# Side-chain substitutions in a minibinder against a DUF1836 domain-containing protein

The target is a DUF1836 domain-containing protein: MENHALKELAIPRWEELPDLDLYMDQVLSYINSRLEPLSIGEEKTVLTSSMVNNYVKTNIVKPPVKKHYKRYHLAYLFVVMLMKRCFSLSEISRLIRVYSNIEDPERVSRDYNKFITVFESCLREMLETGHSDTEFIADPTLEQQIMINVIRTLCSKIWVQYSLRTVEENGTVTS

The starting minibinder is: SLRRLRREAVSALLEHDDPDYLLRRGQNAPSKDESIAYIGAYLLAKGASILELDAFIRRRLAQ

Modelled complex:
Amino acid sequence: MENHALKELAIPRWEELPDLDLYMDQVLSYINSRLEPLSIGEEKTVLTSSMVNNYVKTNIVKPPVKKHYKRYHLAYLFVVMLMKRCFSLSEISRLIRVYSNIEDPERVSRDYNKFITVFESCLREMLETGHSDTEFIADPTLEQQIMINVIRTLCSKIWVQYSLRTVEENGTVTS
Amino acid sequence: SLRRLRREAVSALLEHDDPDYLLRRGQNAPSKDESIAYIGAYLLAKGASILELDAFIRRRLAQ
Repeated sequence: MENHALKELAIPRWEELPDLDLYMDQVLSYINSRLEPLSIGEEKTVLTSSMVNNYVKTNIVKPPVKKHYKRYHLAYLFVVMLMKRCFSLSEISRLIRVYSNIEDPERVSRDYNKFITVFESCLREMLETGHSDTEFIADPTLEQQIMINVIRTLCSKIWVQYSLRTVEENGTVTS
Repeated sequence: SLRRLRREAVSALLEHDDPDYLLRRGQNAPSKDESIAYIGAYLLAKGASILELDAFIRRRLAQ
């Protein structure tokens, strides 16, 4: 089942995220189990406590409250873990401020859901056809254009990583 | 086709934030394809994954 895991990727939407206080180990387990399909060949998509602590120190993710992480921490960590495949922490910090309006909690949930939905749609298109050129939004704002291009960049890199593994496996079996 | 209807559902979700509107629009749509796209967008707005959307589209196209 060489690539079925990637086609089975289903990142939780805001409504599905645990609305519970979580300790670090629970956060790591929750995120890593749902991102496992993005671990392609020898390249692993694994969140560590050191990474979470670093994201807090650099203000990419809000600090926990009494060592507990909330639903919004999970949403930001999913997005950061996707973005880090292609972008530096400095770029991610700037993108989060553009993409997500953290001043309005209802906007945060909608922006998260839209980001994940467009990401999964774009990835599926890439896996099916080798490209994605769908214009999802008529006359998009600059912020919307940035979001869509971030997503296309991520999906293109994933497609390359997946395709290179496939080529290497086929080359390994031929003699 | 599945791919086109998926694209249309995602587009409708991005252009309209109101799940009640999406559902009503899909229920009152003049064509099967438009109905599938707007009800699909409603499902996405309620938290469905792309996998679940694809399954829905396949079921409706088989009817």

All structures and binding effects described here are computed and await testing by experiment.

## Leu13Gln

Leu13Gln, in the binder's first helix, is predicted to weaken binding greatly. The leucine only grazes target Lys114 and Thr117, yet with glutamine the binder cannot be placed reliably. A polar amide may suit this spot poorly. The starting design remains the parent.

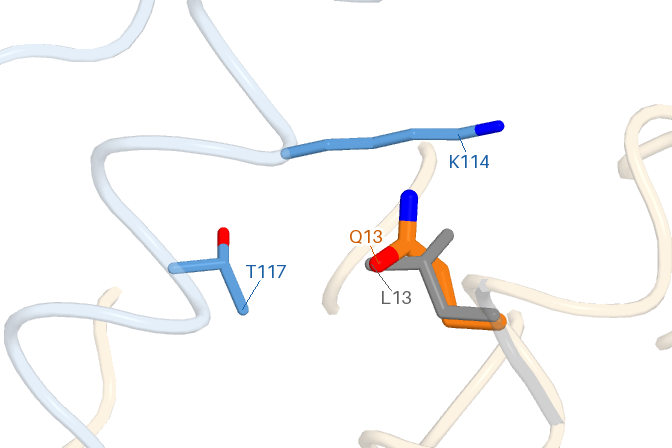
Leu13Gln is overlaid on the parent's pose, with the old side chain gray, the new one orange and target Lys114 and Thr117 blue. In every panel, a dashed line is a polar contact in that particular model; the text goes by what most predictions agree on, which may be fewer bonds.

## Leu14Val

Leu14Val is expected to reduce affinity sharply. In the parent, this first-helix leucine nestles against target Lys114, Val118, Phe136 and Ile137. The variant has no dependable pose. Valine is also hydrophobic, but is probably too short to fill this largely nonpolar patch.

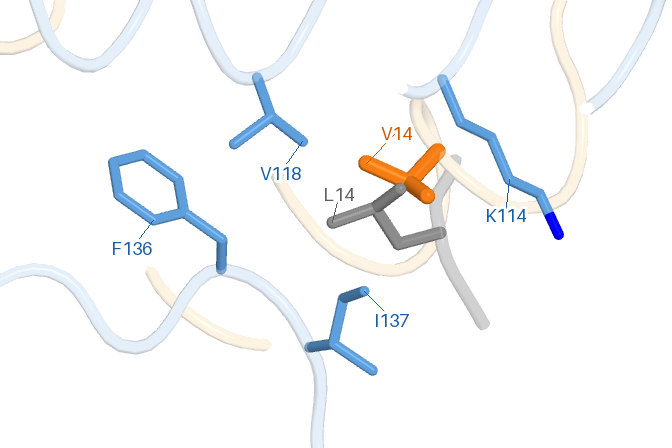
Leu14Val is shown with target Lys114, Val118, Phe136 and Ile137.

## Val10Ile

One helical turn earlier, Val10Ile is expected to hurt binding. Valine rests against target Phe136, while the variant's placement is uncertain. Isoleucine adds just one methylene group, which suggests there is little room to spare.

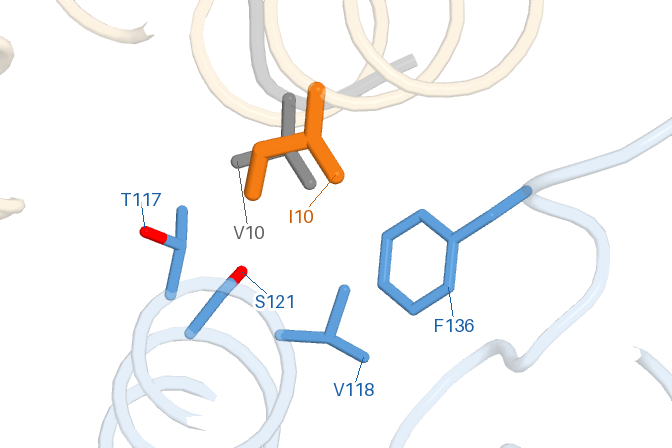
Val10Ile appears beside target Thr117, Val118, Ser121 and Phe136.

## Asp54Lys

In the fourth helix, Asp54Lys is predicted to weaken binding substantially. The aspartate forms a salt bridge with target Arg124, although it also lies near target Glu128. No reliable pose emerges with lysine. Trading attraction to the arginine for repulsion likely outweighs any benefit from the glutamate.

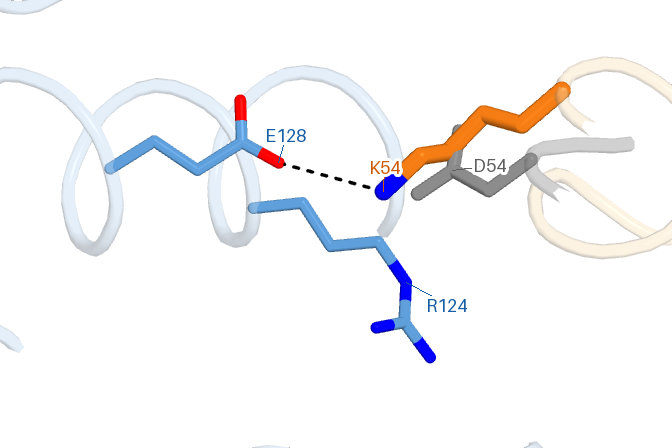
Asp54Lys is shown with target Arg124 and Glu128.

## Arg6Ser

Arg6Ser, in the first helix, is expected to reduce affinity. The arginine lies against target Arg124, despite their like charges, and pairs with target Glu128. Serine loses the salt bridge and merely brushes Arg124. Binder Glu15 gains contact with target Ile137, apparently too little compensation, as binder Arg3 and Leu51 also lose target Thr129 and Glu8, respectively.

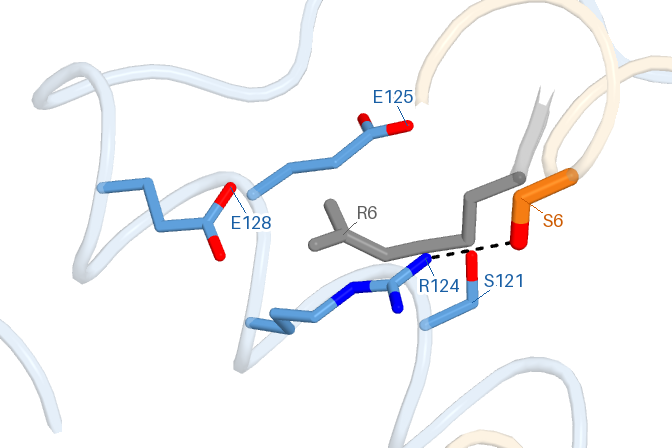
Arg6Ser appears with target Ser121, Arg124, Glu125 and Glu128.

## Asp17Pro and Ile50Glu

Together, Asp17Pro and Ile50Glu are expected to hurt binding severely. The parent's loop residue Asp17 pairs with target Arg110 and Lys114, and its fourth-helix Ile50 sits against target Glu120 and Ser121. The variant cannot be positioned with confidence. Either the lost salt bridges or a new negative charge beside Glu120 could be responsible.

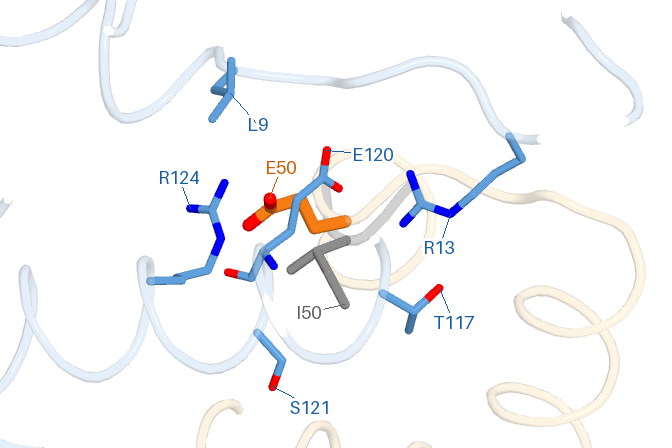
Ile50Glu is overlaid on the parent's pose near target Glu120, Ser121 and Arg124.

## Arg6Glu and Ile50Arg

Combining Arg6Glu with Ile50Arg is predicted to weaken binding greatly, and leaves the pose unresolved. Glutamate could repel target Glu128, the former partner of binder Arg6, while arginine may fit poorly where isoleucine meets target Glu120 and Ser121. The two effects cannot be separated.

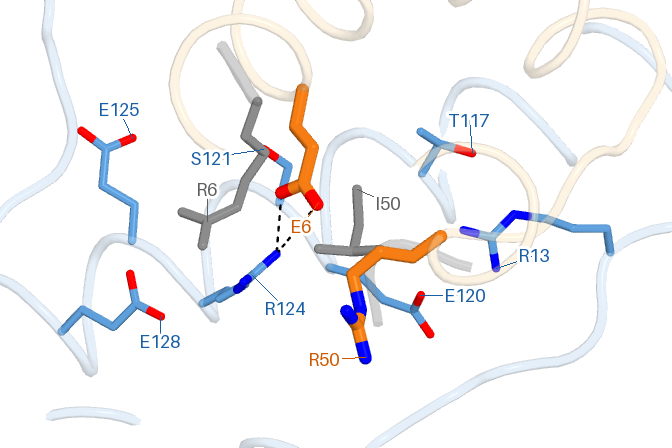
Arg6Glu and Ile50Arg are shown with target Glu120, Ser121, Arg124 and Glu128.

## Arg6Met and Leu13Ile

The pair Arg6Met and Leu13Ile is expected to reduce affinity. Isoleucine meets target Thr117 more firmly than leucine does, but methionine only skims target Arg124 and cannot form the salt bridge to target Glu128. Other changes may contribute: binder Asp17 loses target Arg110, and binder Arg58 approaches the like-charged target Arg124. Neither substitution can be blamed alone.

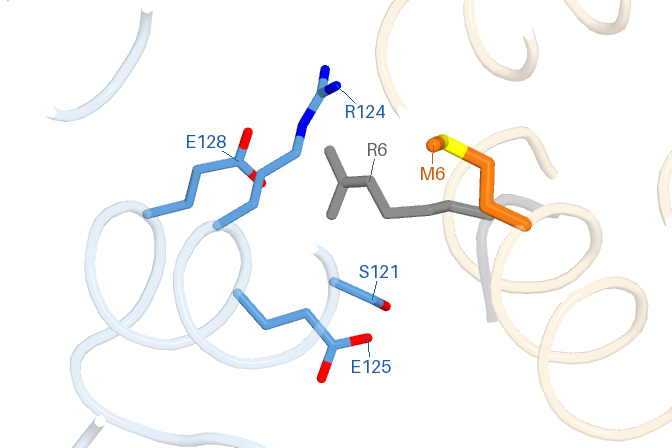
Arg6Met appears with target Ser121, Arg124, Glu125 and Glu128.

## Asp54Trp

Asp54Trp is expected to hurt binding badly, with no trustworthy pose. A bulky, neutral indole cannot replace the salt bridge to target Arg124. Together with the lysine variant, this points to a need for negative charge here.

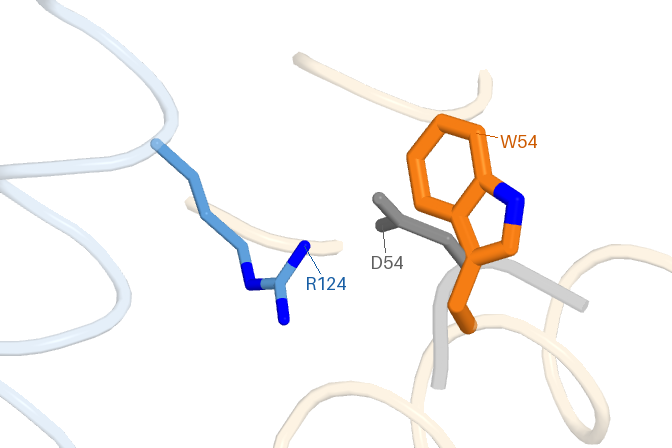
Asp54Trp is shown beside target Arg124.

## Gly47Arg

The loop substitution Gly47Arg is predicted to weaken binding markedly. Glycine lightly touches target Arg13, Glu15 and Glu16. Although those glutamates might attract arginine, the variant finds no settled placement. The loop may lack room for a side chain, or may need glycine's backbone freedom.

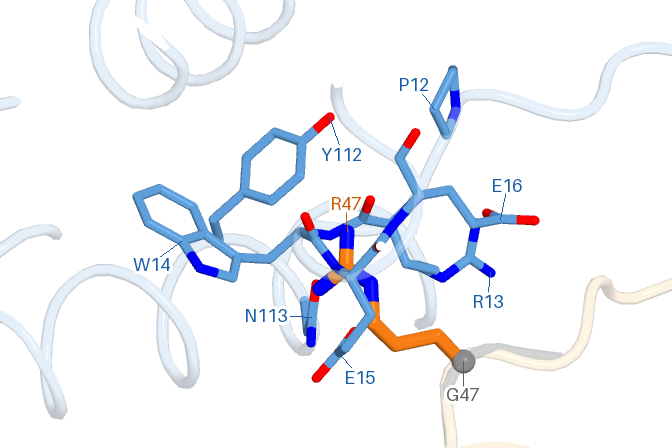
Gly47Arg is overlaid on the parent's pose near target Arg13, Trp14, Glu15 and Glu16.

## Val10Tyr

Val10Tyr is expected to reduce affinity greatly. It replaces the compact side chain against target Phe136 with a large ring, and the pose becomes uncertain. Tyrosine costs more than isoleucine here, consistent with increasing crowding.

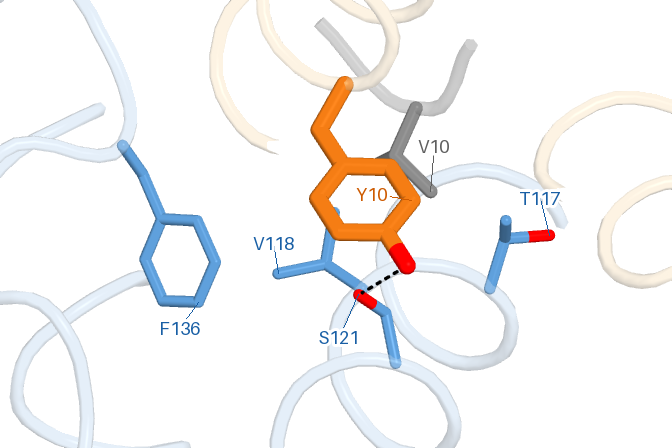
Val10Tyr appears among target Thr117, Val118, Ser121 and Phe136.

## Leu14Glu and Ile50His

Introducing Leu14Glu alongside Ile50His is expected to hurt binding severely. Glutamate would bring a charge to the nonpolar surface of target Val118, Phe136 and Ile137 that leucine covers, probably at a high cost in lost hydration. Histidine may also fit less well than isoleucine against target Glu120 and Ser121. The variant's placement is unreliable, and the share of each substitution is unknown.

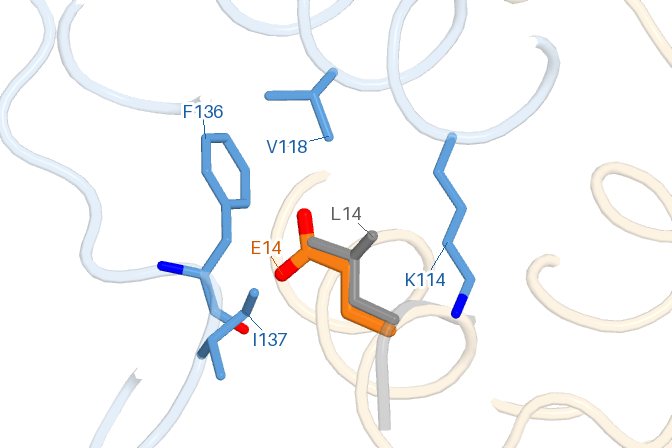
Leu14Glu is overlaid on the parent's pose near target Lys114, Val118, Phe136 and Ile137.

## Ser11Ala and Arg60Met

Ser11Ala with Arg60Met is predicted to strengthen binding greatly. In the first helix, serine hydrogen-bonds to the backbone of target Phe136, whereas alanine packs against that residue. Alanine favors helices and is easier to bury, which may repay the lost bond. Binder position 60, in the fourth helix, has no persistent target contact before or after, but an indirect contribution cannot be excluded. This variant becomes the parent.

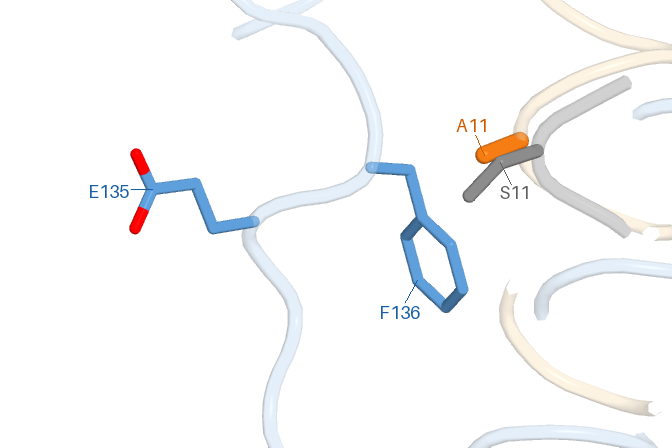
Ser11Ala is shown with target Glu135 and Phe136.

## Arg7Ser and Leu51Pro

Relative to the new parent, Arg7Ser with Leu51Pro is expected to reduce affinity sharply. Binder Arg7, in the first helix, forms salt bridges with target Glu125 and Asp133 and leans on target Phe136, while serine only grazes target Thr134 and Phe136. In the fourth helix, leucine's contact with target Glu8 gives way to a faint one between proline and target Arg124. This variant alone cannot show which loss matters.

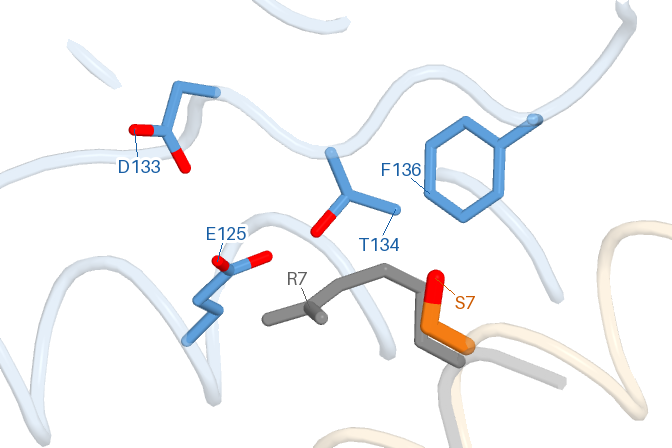
Arg7Ser appears with target Glu125, Asp133, Thr134 and Phe136.

## Leu51Pro

On its own, Leu51Pro is predicted to weaken binding substantially. Proline settles against target Arg124 instead of target Glu8, and binder Asp17 gains a salt bridge with target Arg107. These contacts do not readily explain so large a penalty. Proline's rigid ring and missing amide hydrogen may distort this part of the helix.

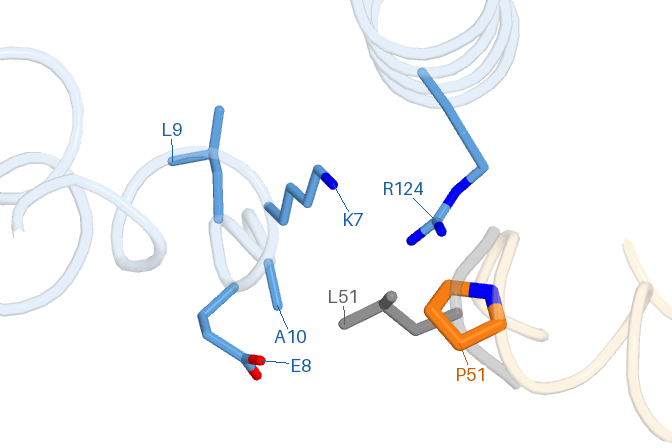
Leu51Pro is shown with target Lys7, Glu8, Leu9, Ala10 and Arg124.

## Arg7Ser

Arg7Ser alone is expected to hurt binding badly. Serine touches target Thr134 but gives up the salt bridges to target Glu125 and Asp133, and binder Arg3 loses its pairing with target Glu128. This acidic patch seems to call for a long, positive side chain. Each half of the earlier pair is thus unfavorable by itself.

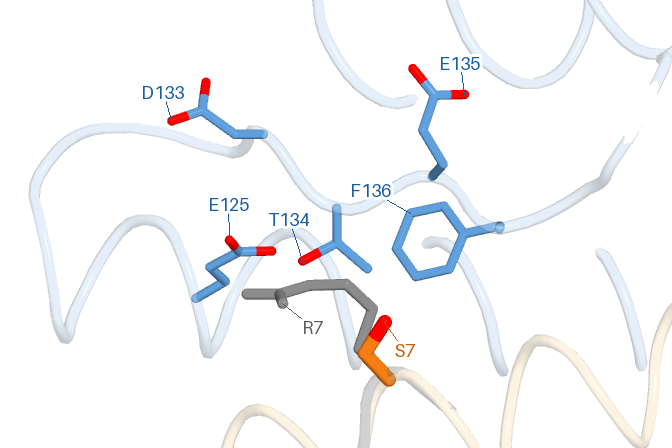
Arg7Ser appears beside target Glu125, Asp133, Thr134, Glu135 and Phe136.

## Leu13Tyr

Leu13Tyr is expected to enhance affinity greatly. In the current parent, leucine rests against target Thr117. Tyrosine keeps that contact and also lies against target Lys114. Its broad ring probably covers the lysine's hydrocarbon stem in a way that leucine, isoleucine and glutamine cannot. This variant becomes the parent.

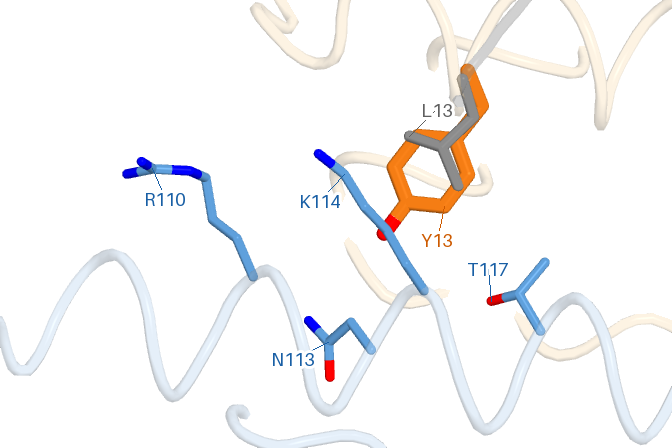
Leu13Tyr is shown with target Arg110, Asn113, Lys114 and Thr117.

## Gly47Trp

Gly47Trp is predicted to weaken binding markedly. Glycine just reaches target Arg13, Glu15 and Glu16, and with tryptophan the binder has no dependable placement. An aromatic side chain fares poorly here, as does a charged one, which suggests that space or backbone geometry is the constraint. The parent is retained.

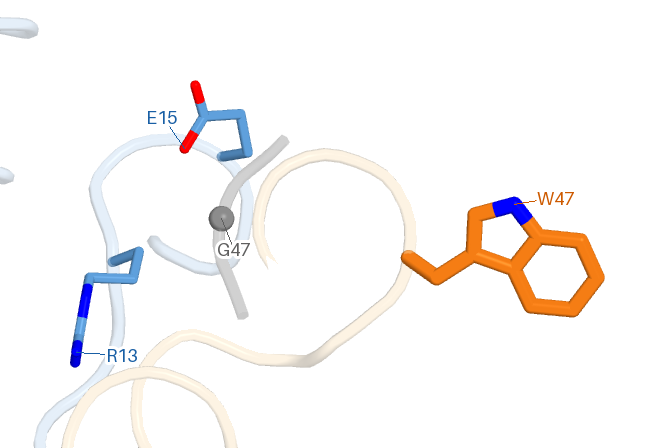
Gly47Trp is overlaid on the parent's pose near target Arg13 and Glu15.

## The resulting design

The best design carries Ser11Ala, Leu13Tyr and Arg60Met. It has a confidently modelled interface and is predicted to bind far more strongly than the starting minibinder.

Its sequence is: SLRRLRREAVAAYLEHDDPDYLLRRGQNAPSKDESIAYIGAYLLAKGASILELDAFIRRMLAQ

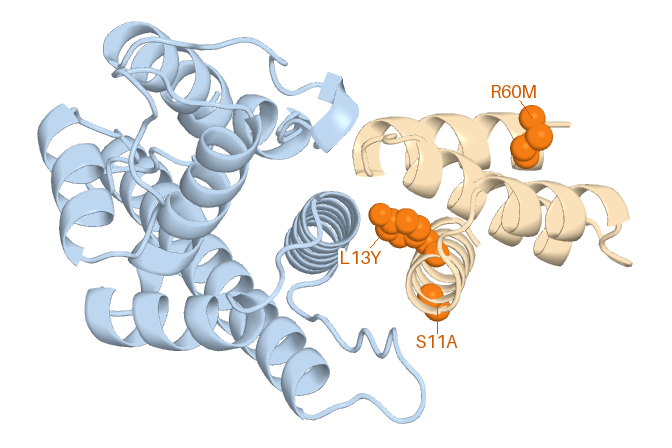
The final complex shows the target in pale blue and the binder in pale orange, with the side chains introduced by Ser11Ala, Leu13Tyr and Arg60Met as orange spheres.

## What this target wants from a binder

The predictions favor a first helix with closely fitted nonpolar side chains around target Phe136: a compact valine at binder position 10, a full-length leucine at 14, and alanine at 11, though the last is assessed only together with binder Met60. At position 13, they favor an aromatic ring against target Lys114 and Thr117.

Around this core, they favor complementary charges. Binder Arg6 and Arg7 pair with target Glu128 and Glu125, respectively, binder Asp17 with target Arg110 and Lys114, and binder Asp54 with target Arg124. They also favor keeping binder Gly47, Ile50 and Leu51, although the evidence for Ile50, like that for Asp17, comes only from paired substitutions.

The changes to avoid, by these predictions, are extra bulk at binder positions 10 and 47, glutamine at 13, a shorter or charged side chain at 14, proline at 51, and removal or reversal of the charges at 6, 7 and 54.